# A minibinder for the Lokivirus putative tail terminator protein

The target was the putative tail terminator protein from Lokivirus.

Target sequence: MTTNYIAARDSIFGLIKEAASHFDYIPHIEYPMIVNKKKPDASKIWLRASTQIVTEEQSALSTCEQSDGKKLYTTYGLAIIEFYIPRSEPNGTLALMWATQLRNAFRNASSNDGVIYRKARINDGIEPEEQFFRVNVVANFEFDEVK

Starting binder sequence: MLEEALEELVRLYREGVLTAREVEGMRALFEMMARENAGASREEKREVMEEMRHLLRIHLRMKQ

Predicted complex (target, then binder):
């Protein structure tokens, strides 16, 4: 099944939102292109979700399949969910529980909407912040597009 | 698999590295991971054990 970046990104964010709907409480989640919101409550865990395209490759067989001037491309990218974890207990273990649930949501996701996830994982946050510990859930994604 | 991970938490508690609350939180996480992988193959269970250790290492780093 083929799709496009906007639909794939919506699918990715929808999966994140669905997984987070089962958390002990629903955290504030920042998404790209929806900025100007007030700052999240710094006493609670909150998330930042984004996607990043890594590369796009044309299929070697795309010119042979239903050639009407369009070609088959595969996009490879990363879905990145950054956890901002207040330093007070019990937030550390709660955040790891949520990160594991989210990683599992990517591992168990169907490809019915054309988005395939791979290598879903949990990593330490890269940038130290005085107020928060950082943990990231990262998943590779890919989808096919005729364009 | 779960038994080994829980034994590690108990050891860290006795050594004063983890508080009782931290042990309870990590135990709940490990129990969830074990339940989700109850039907997993031996190799897959080994991978789950490595993931449990990875998560514990992350938690310990958060304490620093």
């Amino acid at each position: 099944m083929t799709t496009n970046y906007i639909a794939a990104r919506d699918s990715i964010f929808g999966l994140i939102k669905e997984a987070a709907s089962h958390f002990d409480y629903i955290p504030h989640i920042e998404y790209p292109m929806i900025v100007n919101k007030k700052k999240p409550d710094a006493s609670k865990i909150w998330l930042r979700a984004s996607t990043q395209i890594v590369t796009e490759e044309q299929s070697a067989l795309s010119t042979c399949e239903q050639s009407d001037g369009k070609k088959l491309y595969t996009t490879y990218g990363l879905a990145i969910i950054e956890f901002y974890i207040p330093r007070s207990e019990p937030n550390g273990t709660l955040a790891l529980m949520w990160a594991t649930q989210l990683r599992n949501a990517f591992r168990n996701a169907s490809s019915n909407d054309g988005v395939i996830y791979r290598k879903a994982r949990i990593n330490d946050g890269i940038e130290p912040e005085e107020q928060f510990f950082r943990v990231n859930v990262v998943a590779n994604f890919e989808f096919d597009e005729v364009k | 698999m779960l038994e080994e991970a829980l034994e590690e938490l108990v050891r860290l508690y006795r050594e004063g590295v983890l508080t009782a609350r931290e042990v309870e939180g990590m135990r709940a996480l490990f129990e969830m991971m074990a339940r989700e992988n109850a039907g997993a193959s031996r190799e897959e269970k080994r991978e789950v054990m490595e993931e449990m250790r990875h998560l514990l290492r992350i938690h310990l780093r958060m304490k620093q």

All the structures and binding effects that follow were computed, and none was measured.

## The charged contacts and the face of helix 2

Let us begin with arginine in place of Glu51 and tyrosine in place of Arg61, both on the binder's helix 3. Predicted binding suffered badly against the starting binder, which stayed the incumbent, the best design so far. Glu51 had formed salt bridges with target Arg103 and Arg107, and Arg61 with target Asp124. No reliable pose emerged, plausibly because both complementary charges were gone.

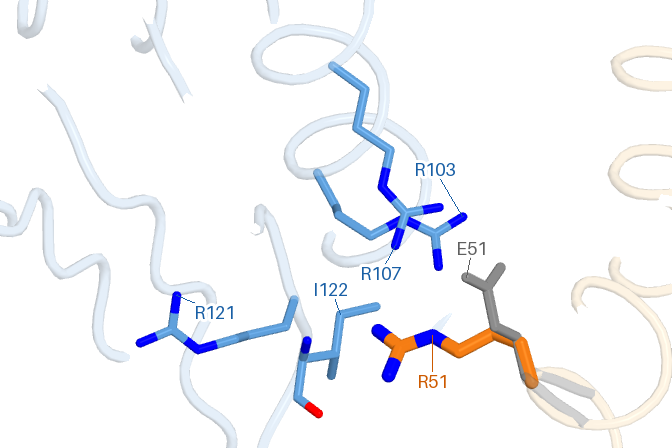
Arginine in place of Glu51, overlaid on the incumbent's pose near target Arg103 and Arg107, with the old side chain gray, the new one orange and target residues blue. Only one of the repeated predictions is pictured each time, with dashes for its possible hydrogen bonds; a bond that most other predictions lack is treated as absent in the text.

Swapping in asparagine in place of Met32 and valine in place of Ile58 left a much weaker predicted binder. Met32, on helix 2, had rested against target Met97, Thr100 and Gln101, and Ile58 against target Leu96. The new arrangement was uncertain, so the loss of hydrophobic surface was only a possible cause.

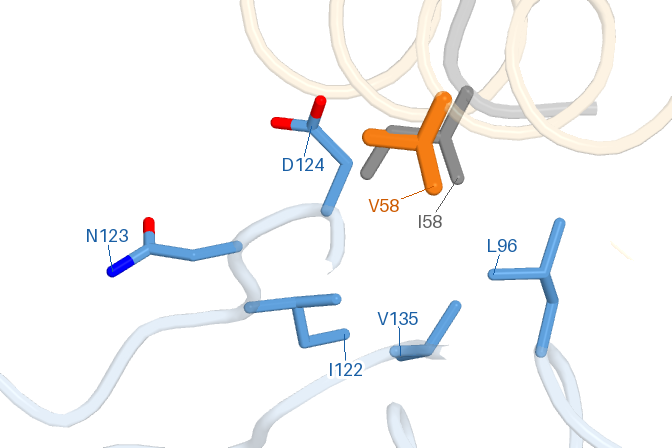
Valine in place of Ile58, near target Leu96 and Ile122.

Carrying leucine in place of Thr19, in a loop, and threonine in place of Met33, on helix 2, the binder was predicted to be far weaker than the incumbent. Position 19 lost a faint contact with target Glu89, while position 33 still grazed target Thr100. These small differences did not explain the drop.

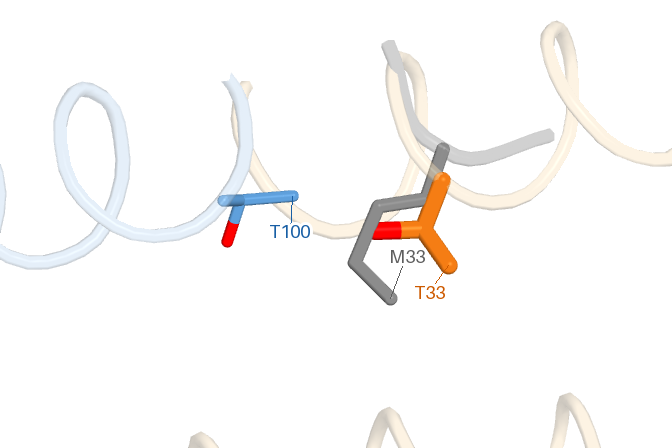
Threonine in place of Met33, beside target Thr100.

In the design with aspartate in place of Glu22 and alanine in place of Gly25, both on helix 2, the modelled bond with the target was much weaker. Asp22 lost the packing against target Glu89 but kept a negative charge near it. Ala25 pressed on target Thr93, which glycine had only brushed. Lingering repulsion or crowding may have contributed.

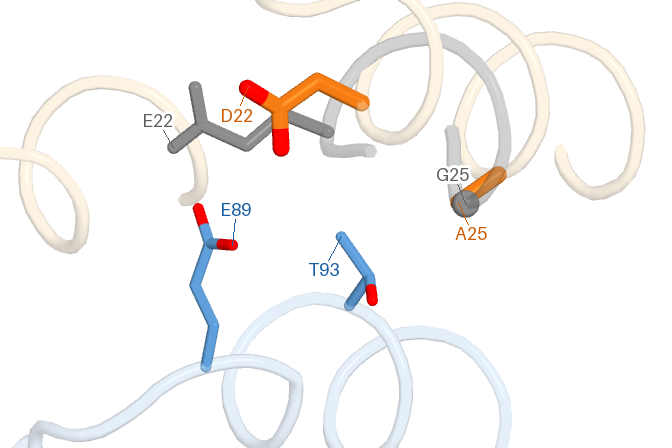
Aspartate in place of Glu22 and alanine in place of Gly25, with target Glu89 and Thr93.

## Around the target's Leu96

With leucine in place of Glu51 and isoleucine in place of Met62, on helix 3, predicted binding went down. Leu51 lay against target Arg103 without either salt bridge, although binder Glu47 picked up one with target Arg107. Met62 had reached target Gly92, Leu96 and Phe133, whereas the shorter, branched isoleucine kept only Phe133. Either loss could have mattered.

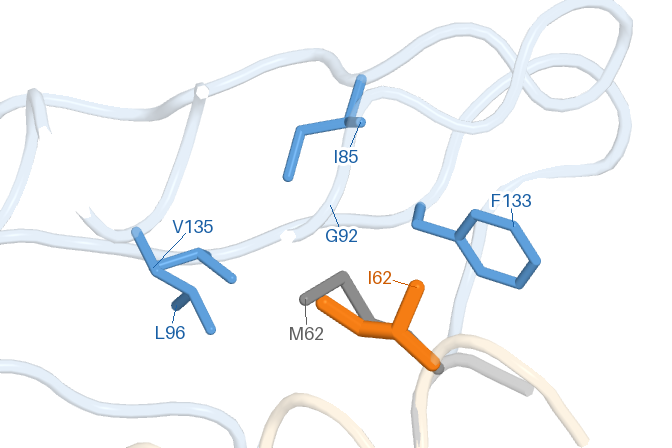
Isoleucine in place of Met62, with target Gly92, Leu96 and Phe133.

As for glutamine in place of Met32 and phenylalanine in place of His59, computed binding suffered. On helix 3, Phe59 extended histidine's contact with target Thr93 to Gly92 and Leu96, and binder Met26 also reached Leu96. The polar Gln32, however, merely skimmed target Met97, and its lost packing perhaps outweighed those gains.

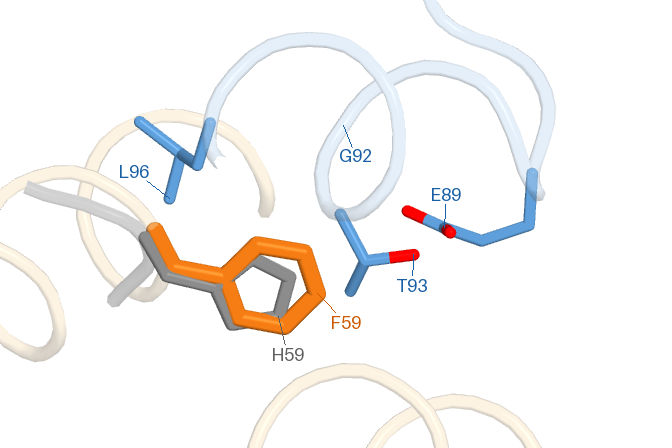
Phenylalanine in place of His59, with target Gly92, Thr93 and Leu96.

Putting aspartate in place of Glu36, on helix 2, and isoleucine in place of Leu55, on helix 3, gave a weaker predicted binder. Asp36 kept the hydrogen bond to target Asn104. Position 55 shifted from target Ile122 to Leu96, which binder His59 now met too. Leaving Ile122 may have been the cost.

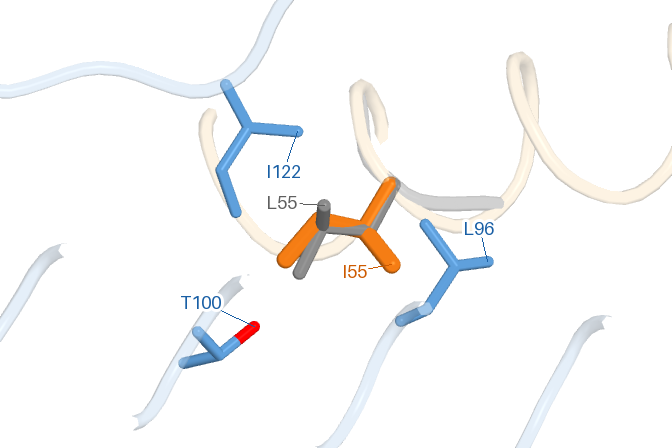
Isoleucine in place of Leu55, with target Leu96, Thr100 and Ile122.

Bearing phenylalanine in place of Leu29 and lysine in place of Leu55, the binder was expected to be far weaker than the incumbent. From helix 2, Leu29 had nestled against target Leu96, Met97 and Thr100, while Leu55 had covered target Ile122. The design could not be placed reliably. A bulky ring or a charge might each disturb such nonpolar packing.

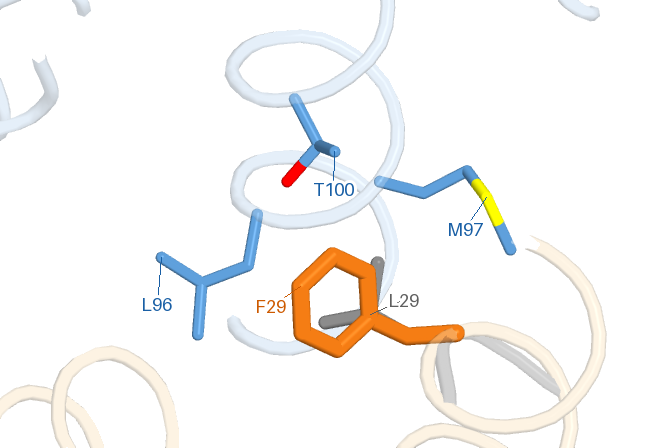
Phenylalanine in place of Leu29, overlaid on the incumbent's pose by target Leu96, Met97 and Thr100.

In the design with phenylalanine in place of Ile58 and aspartate in place of Arg61, the computed association was much weaker. Ile58 had leaned on target Leu96, and Arg61 had paired with target Asp124. Without a trustworthy pose, crowding by the ring and repulsion between the aspartates remained conjectures.

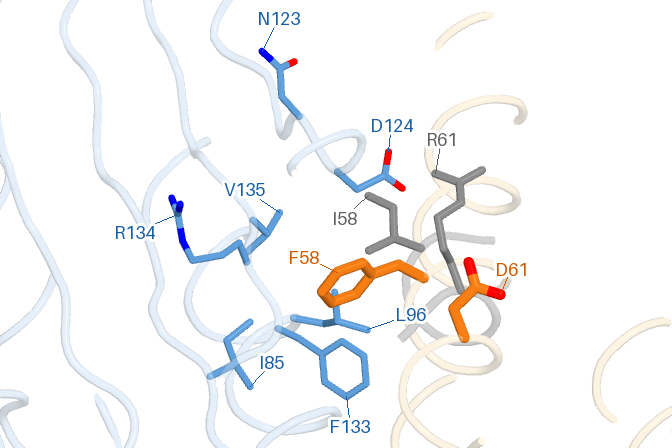
Phenylalanine in place of Ile58 and aspartate in place of Arg61, with target Leu96, Asp124 and Phe133.

When alanine went in place of Leu29 and threonine in place of Glu36, predicted binding fell steeply. The complex had no dependable arrangement. Both side chains were shorter, so they plausibly gave up leucine's packing around target Met97 and glutamate's hydrogen bond to target Asn104.

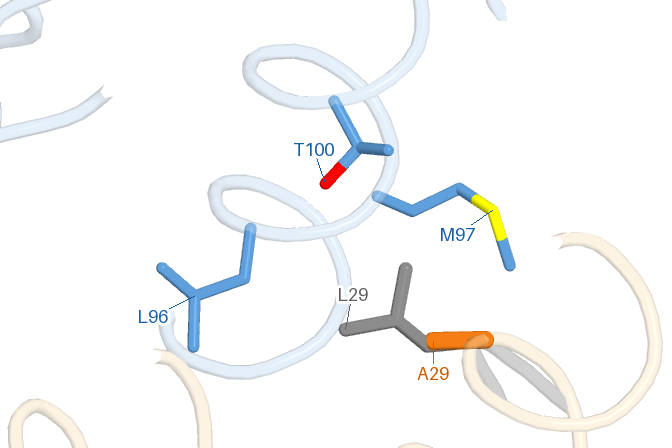
Alanine in place of Leu29, overlaid on the incumbent's pose by target Leu96, Met97 and Thr100.

## From the target's Glu89 along its helix

On the matter of leucine in place of Ala5 and aspartate in place of Glu22, predicted binding improved, and this design became the incumbent. Position 5, on helix 1, made no lasting target contact before or after. Asp22 lightly touched target Thr93 and no longer sat by target Glu89, perhaps easing repulsion. Binder His59 gained target Leu96 and binder Met62 gained target Ile85, while binder Met32 lost target Gln101. Recall that Asp22 had stayed near Glu89 and fared badly alongside Ala25, so neither substitution could claim the credit alone.

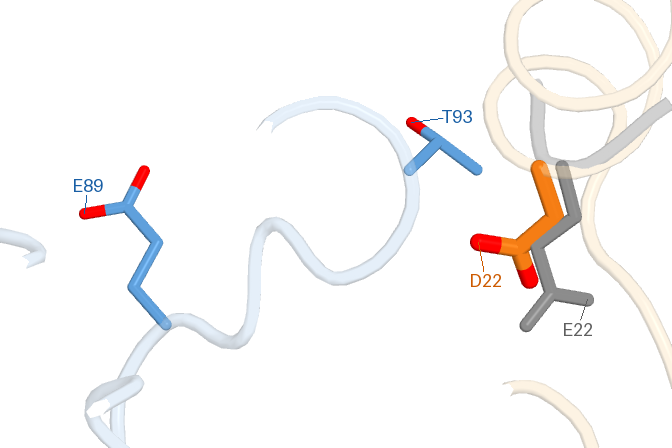
Aspartate in place of Glu22, with target Glu89 and Thr93.

Giving this incumbent isoleucine in place of Leu29 and phenylalanine in place of Leu55 left it a far weaker predicted binder. The leucines had fitted against the target's helix and its Ile122, respectively, and now no clear pose appeared. Both replacements were hydrophobic, which suggested that shape mattered at one or both sites.

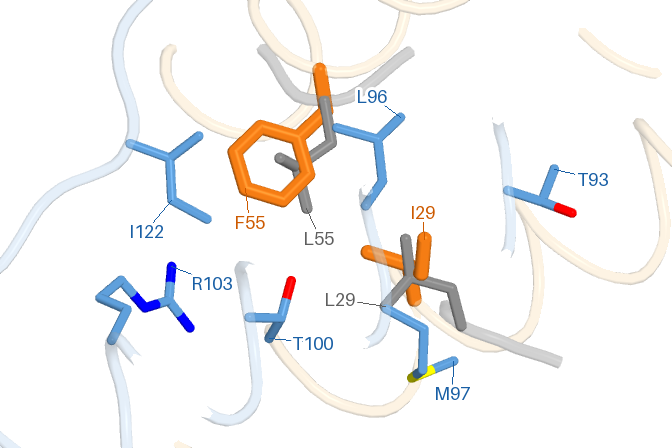
Isoleucine in place of Leu29 and phenylalanine in place of Leu55, with target Leu96, Met97, Thr100 and Ile122.

Carrying leucine in place of Met32 and phenylalanine in place of Arg61, the binder was modelled as much weaker than the incumbent. Leu32 kept target Met97 but lost Thr100. Phe61 traded the salt bridge with target Asp124 for a glancing contact with target Phe133, apparently a poor exchange.

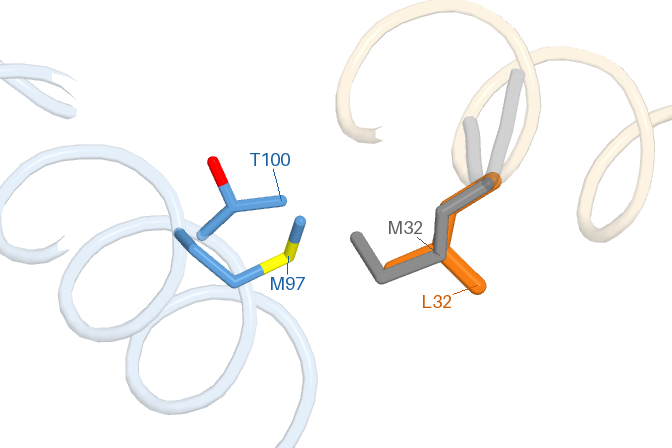
Leucine in place of Met32, with target Met97 and Thr100.

In the design with histidine in place of Gly25 and aspartate in place of Glu51, the predicted hold on the target was far weaker. Its pose was unresolved. Histidine may have lacked room beside target Thr93, or aspartate, despite its charge, may have fallen short of target Arg103 and Arg107.

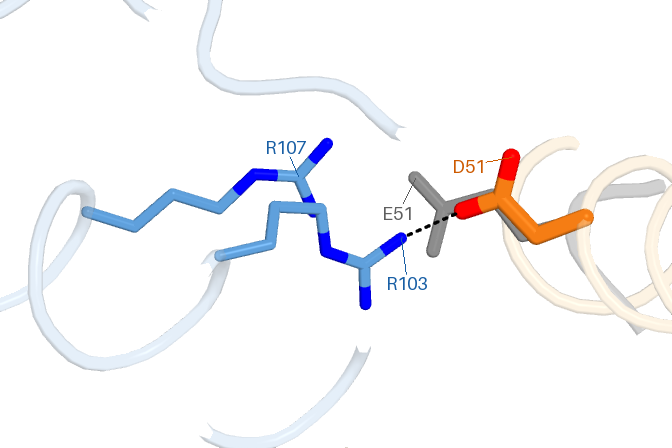
Aspartate in place of Glu51, with target Arg103 and Arg107.

## Helix 3 across the target's strands and helix

With threonine in place of Leu29 and isoleucine in place of His54, computed binding dropped sharply. His54 had made a hydrogen bond to the backbone of target Ile122, which an isoleucine side chain cannot do, and threonine offered less nonpolar surface for target Leu96 and Met97. Lacking a credible pose, both explanations stayed tentative.

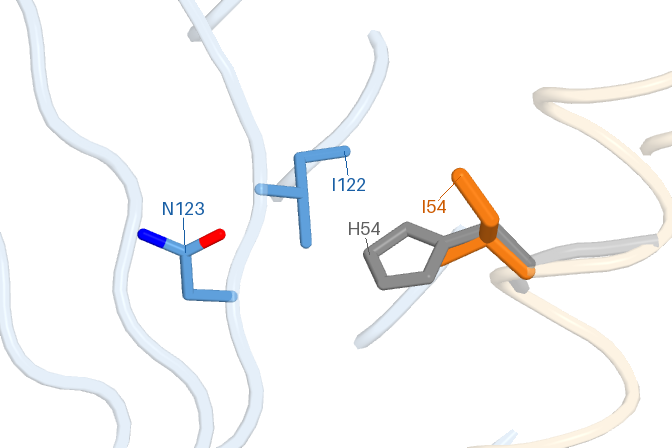
Isoleucine in place of His54, overlaid on the incumbent's pose by target Ile122 and Asn123.

As for phenylalanine in place of Glu36 and aspartate in place of Arg61, predicted binding suffered greatly. Phe36 hardly reached target Asn104 and lost the hydrogen bond. Asp61 faced target Asp124 with a like charge, probably turning attraction into repulsion. Binder Met62 also slipped off target Ile85.

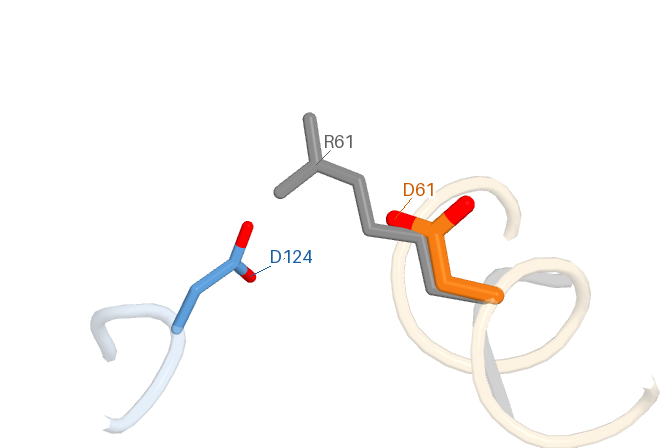
Aspartate in place of Arg61, beside target Asp124.

Introducing histidine in place of Asp22 and glutamine in place of Met62 made a much weaker predicted binder. Asp22 had only grazed target Thr93, while Met62 had sat among target Ile85, Gly92, Leu96 and Phe133. A polar amide would probably suit that pocket poorly, though no reliable pose was available to show it.

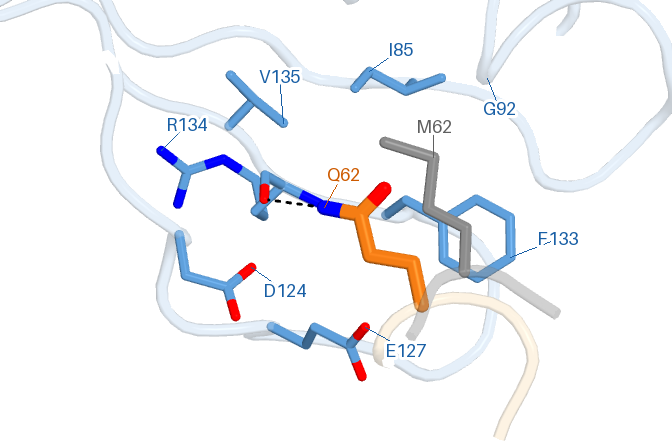
Glutamine in place of Met62, with target Ile85, Gly92 and Phe133.

Bearing isoleucine in place of Met49 and leucine in place of His59, both on helix 3, the binder was predicted to be stronger than the incumbent, and replaced it. Position 49 had no stable target contact either way. Leu59 kept target Gly92 and Thr93 but released Leu96, where binder Ile58 regained its packing, and binder Arg61 added packing against target Asp124. Leucine may have let its neighbors settle, but the two substitutions were never separated.

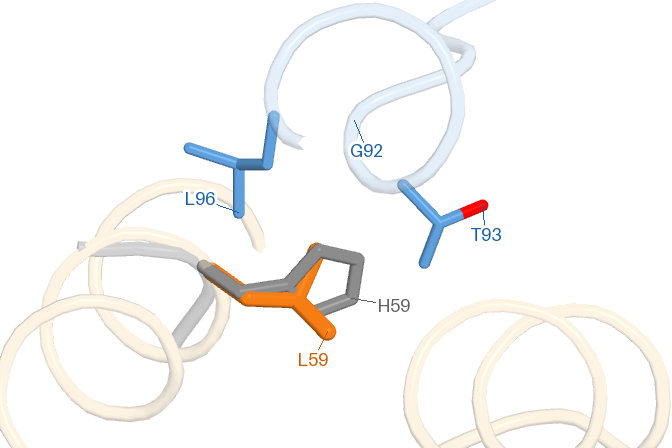
Leucine in place of His59, with target Gly92, Thr93 and Leu96.

## The interface as a whole

That design was the best overall, predicted to bind far better than the start. It carried leucine in place of Ala5, aspartate in place of Glu22, isoleucine in place of Met49 and leucine in place of His59.

Final binder sequence: MLEELLEELVRLYREGVLTARDVEGMRALFEMMARENAGASREEKREVIEEMRHLLRILLRMKQ

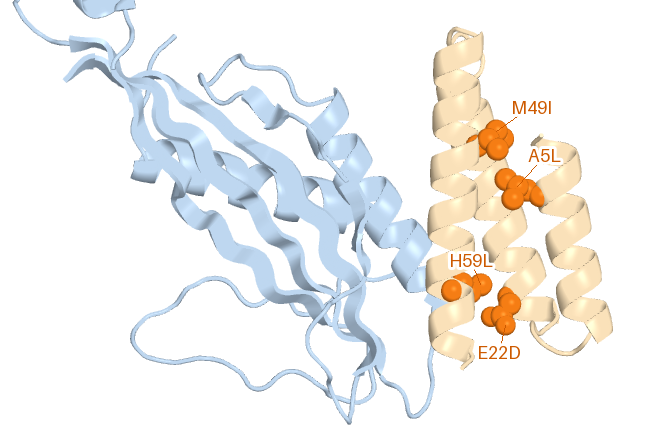
The final complex, with the target pale blue, the binder pale orange and the side chains that differ from the start as orange spheres.

So what did this target want? Substitutions came in pairs, which made each preference an inference. The predictions favored a fitted nonpolar face, with binder Met26, Leu29, Met32, Met33, Ile58 and Leu59 covering the target's helix from Gly92 to Thr100. They also favored binder Leu55 on target Ile122, and the long, flexible binder Met62 reaching target Ile85 and Phe133.

Around that face, they favored matched polar partners: glutamate at binder position 51 for target Arg103 and Arg107, and arginine at binder position 61 for target Asp124. Hydrogen bonds completed the modelled interface, from binder Glu36 to target Asn104, and from binder His54 and Arg21 to the target's backbone at Ile122 and Pro90, respectively.

The predictions argued against breaking those salt bridges, setting an acidic side chain close to target Asp124 or perhaps Glu89, enlarging binder Gly25, and putting polar groups into the nonpolar face. Even designs with similar hydrophobic replacements at binder positions 29, 32, 55, 58 and 62 fared worse, so there the predictions favored keeping each side chain's shape as well as its chemistry.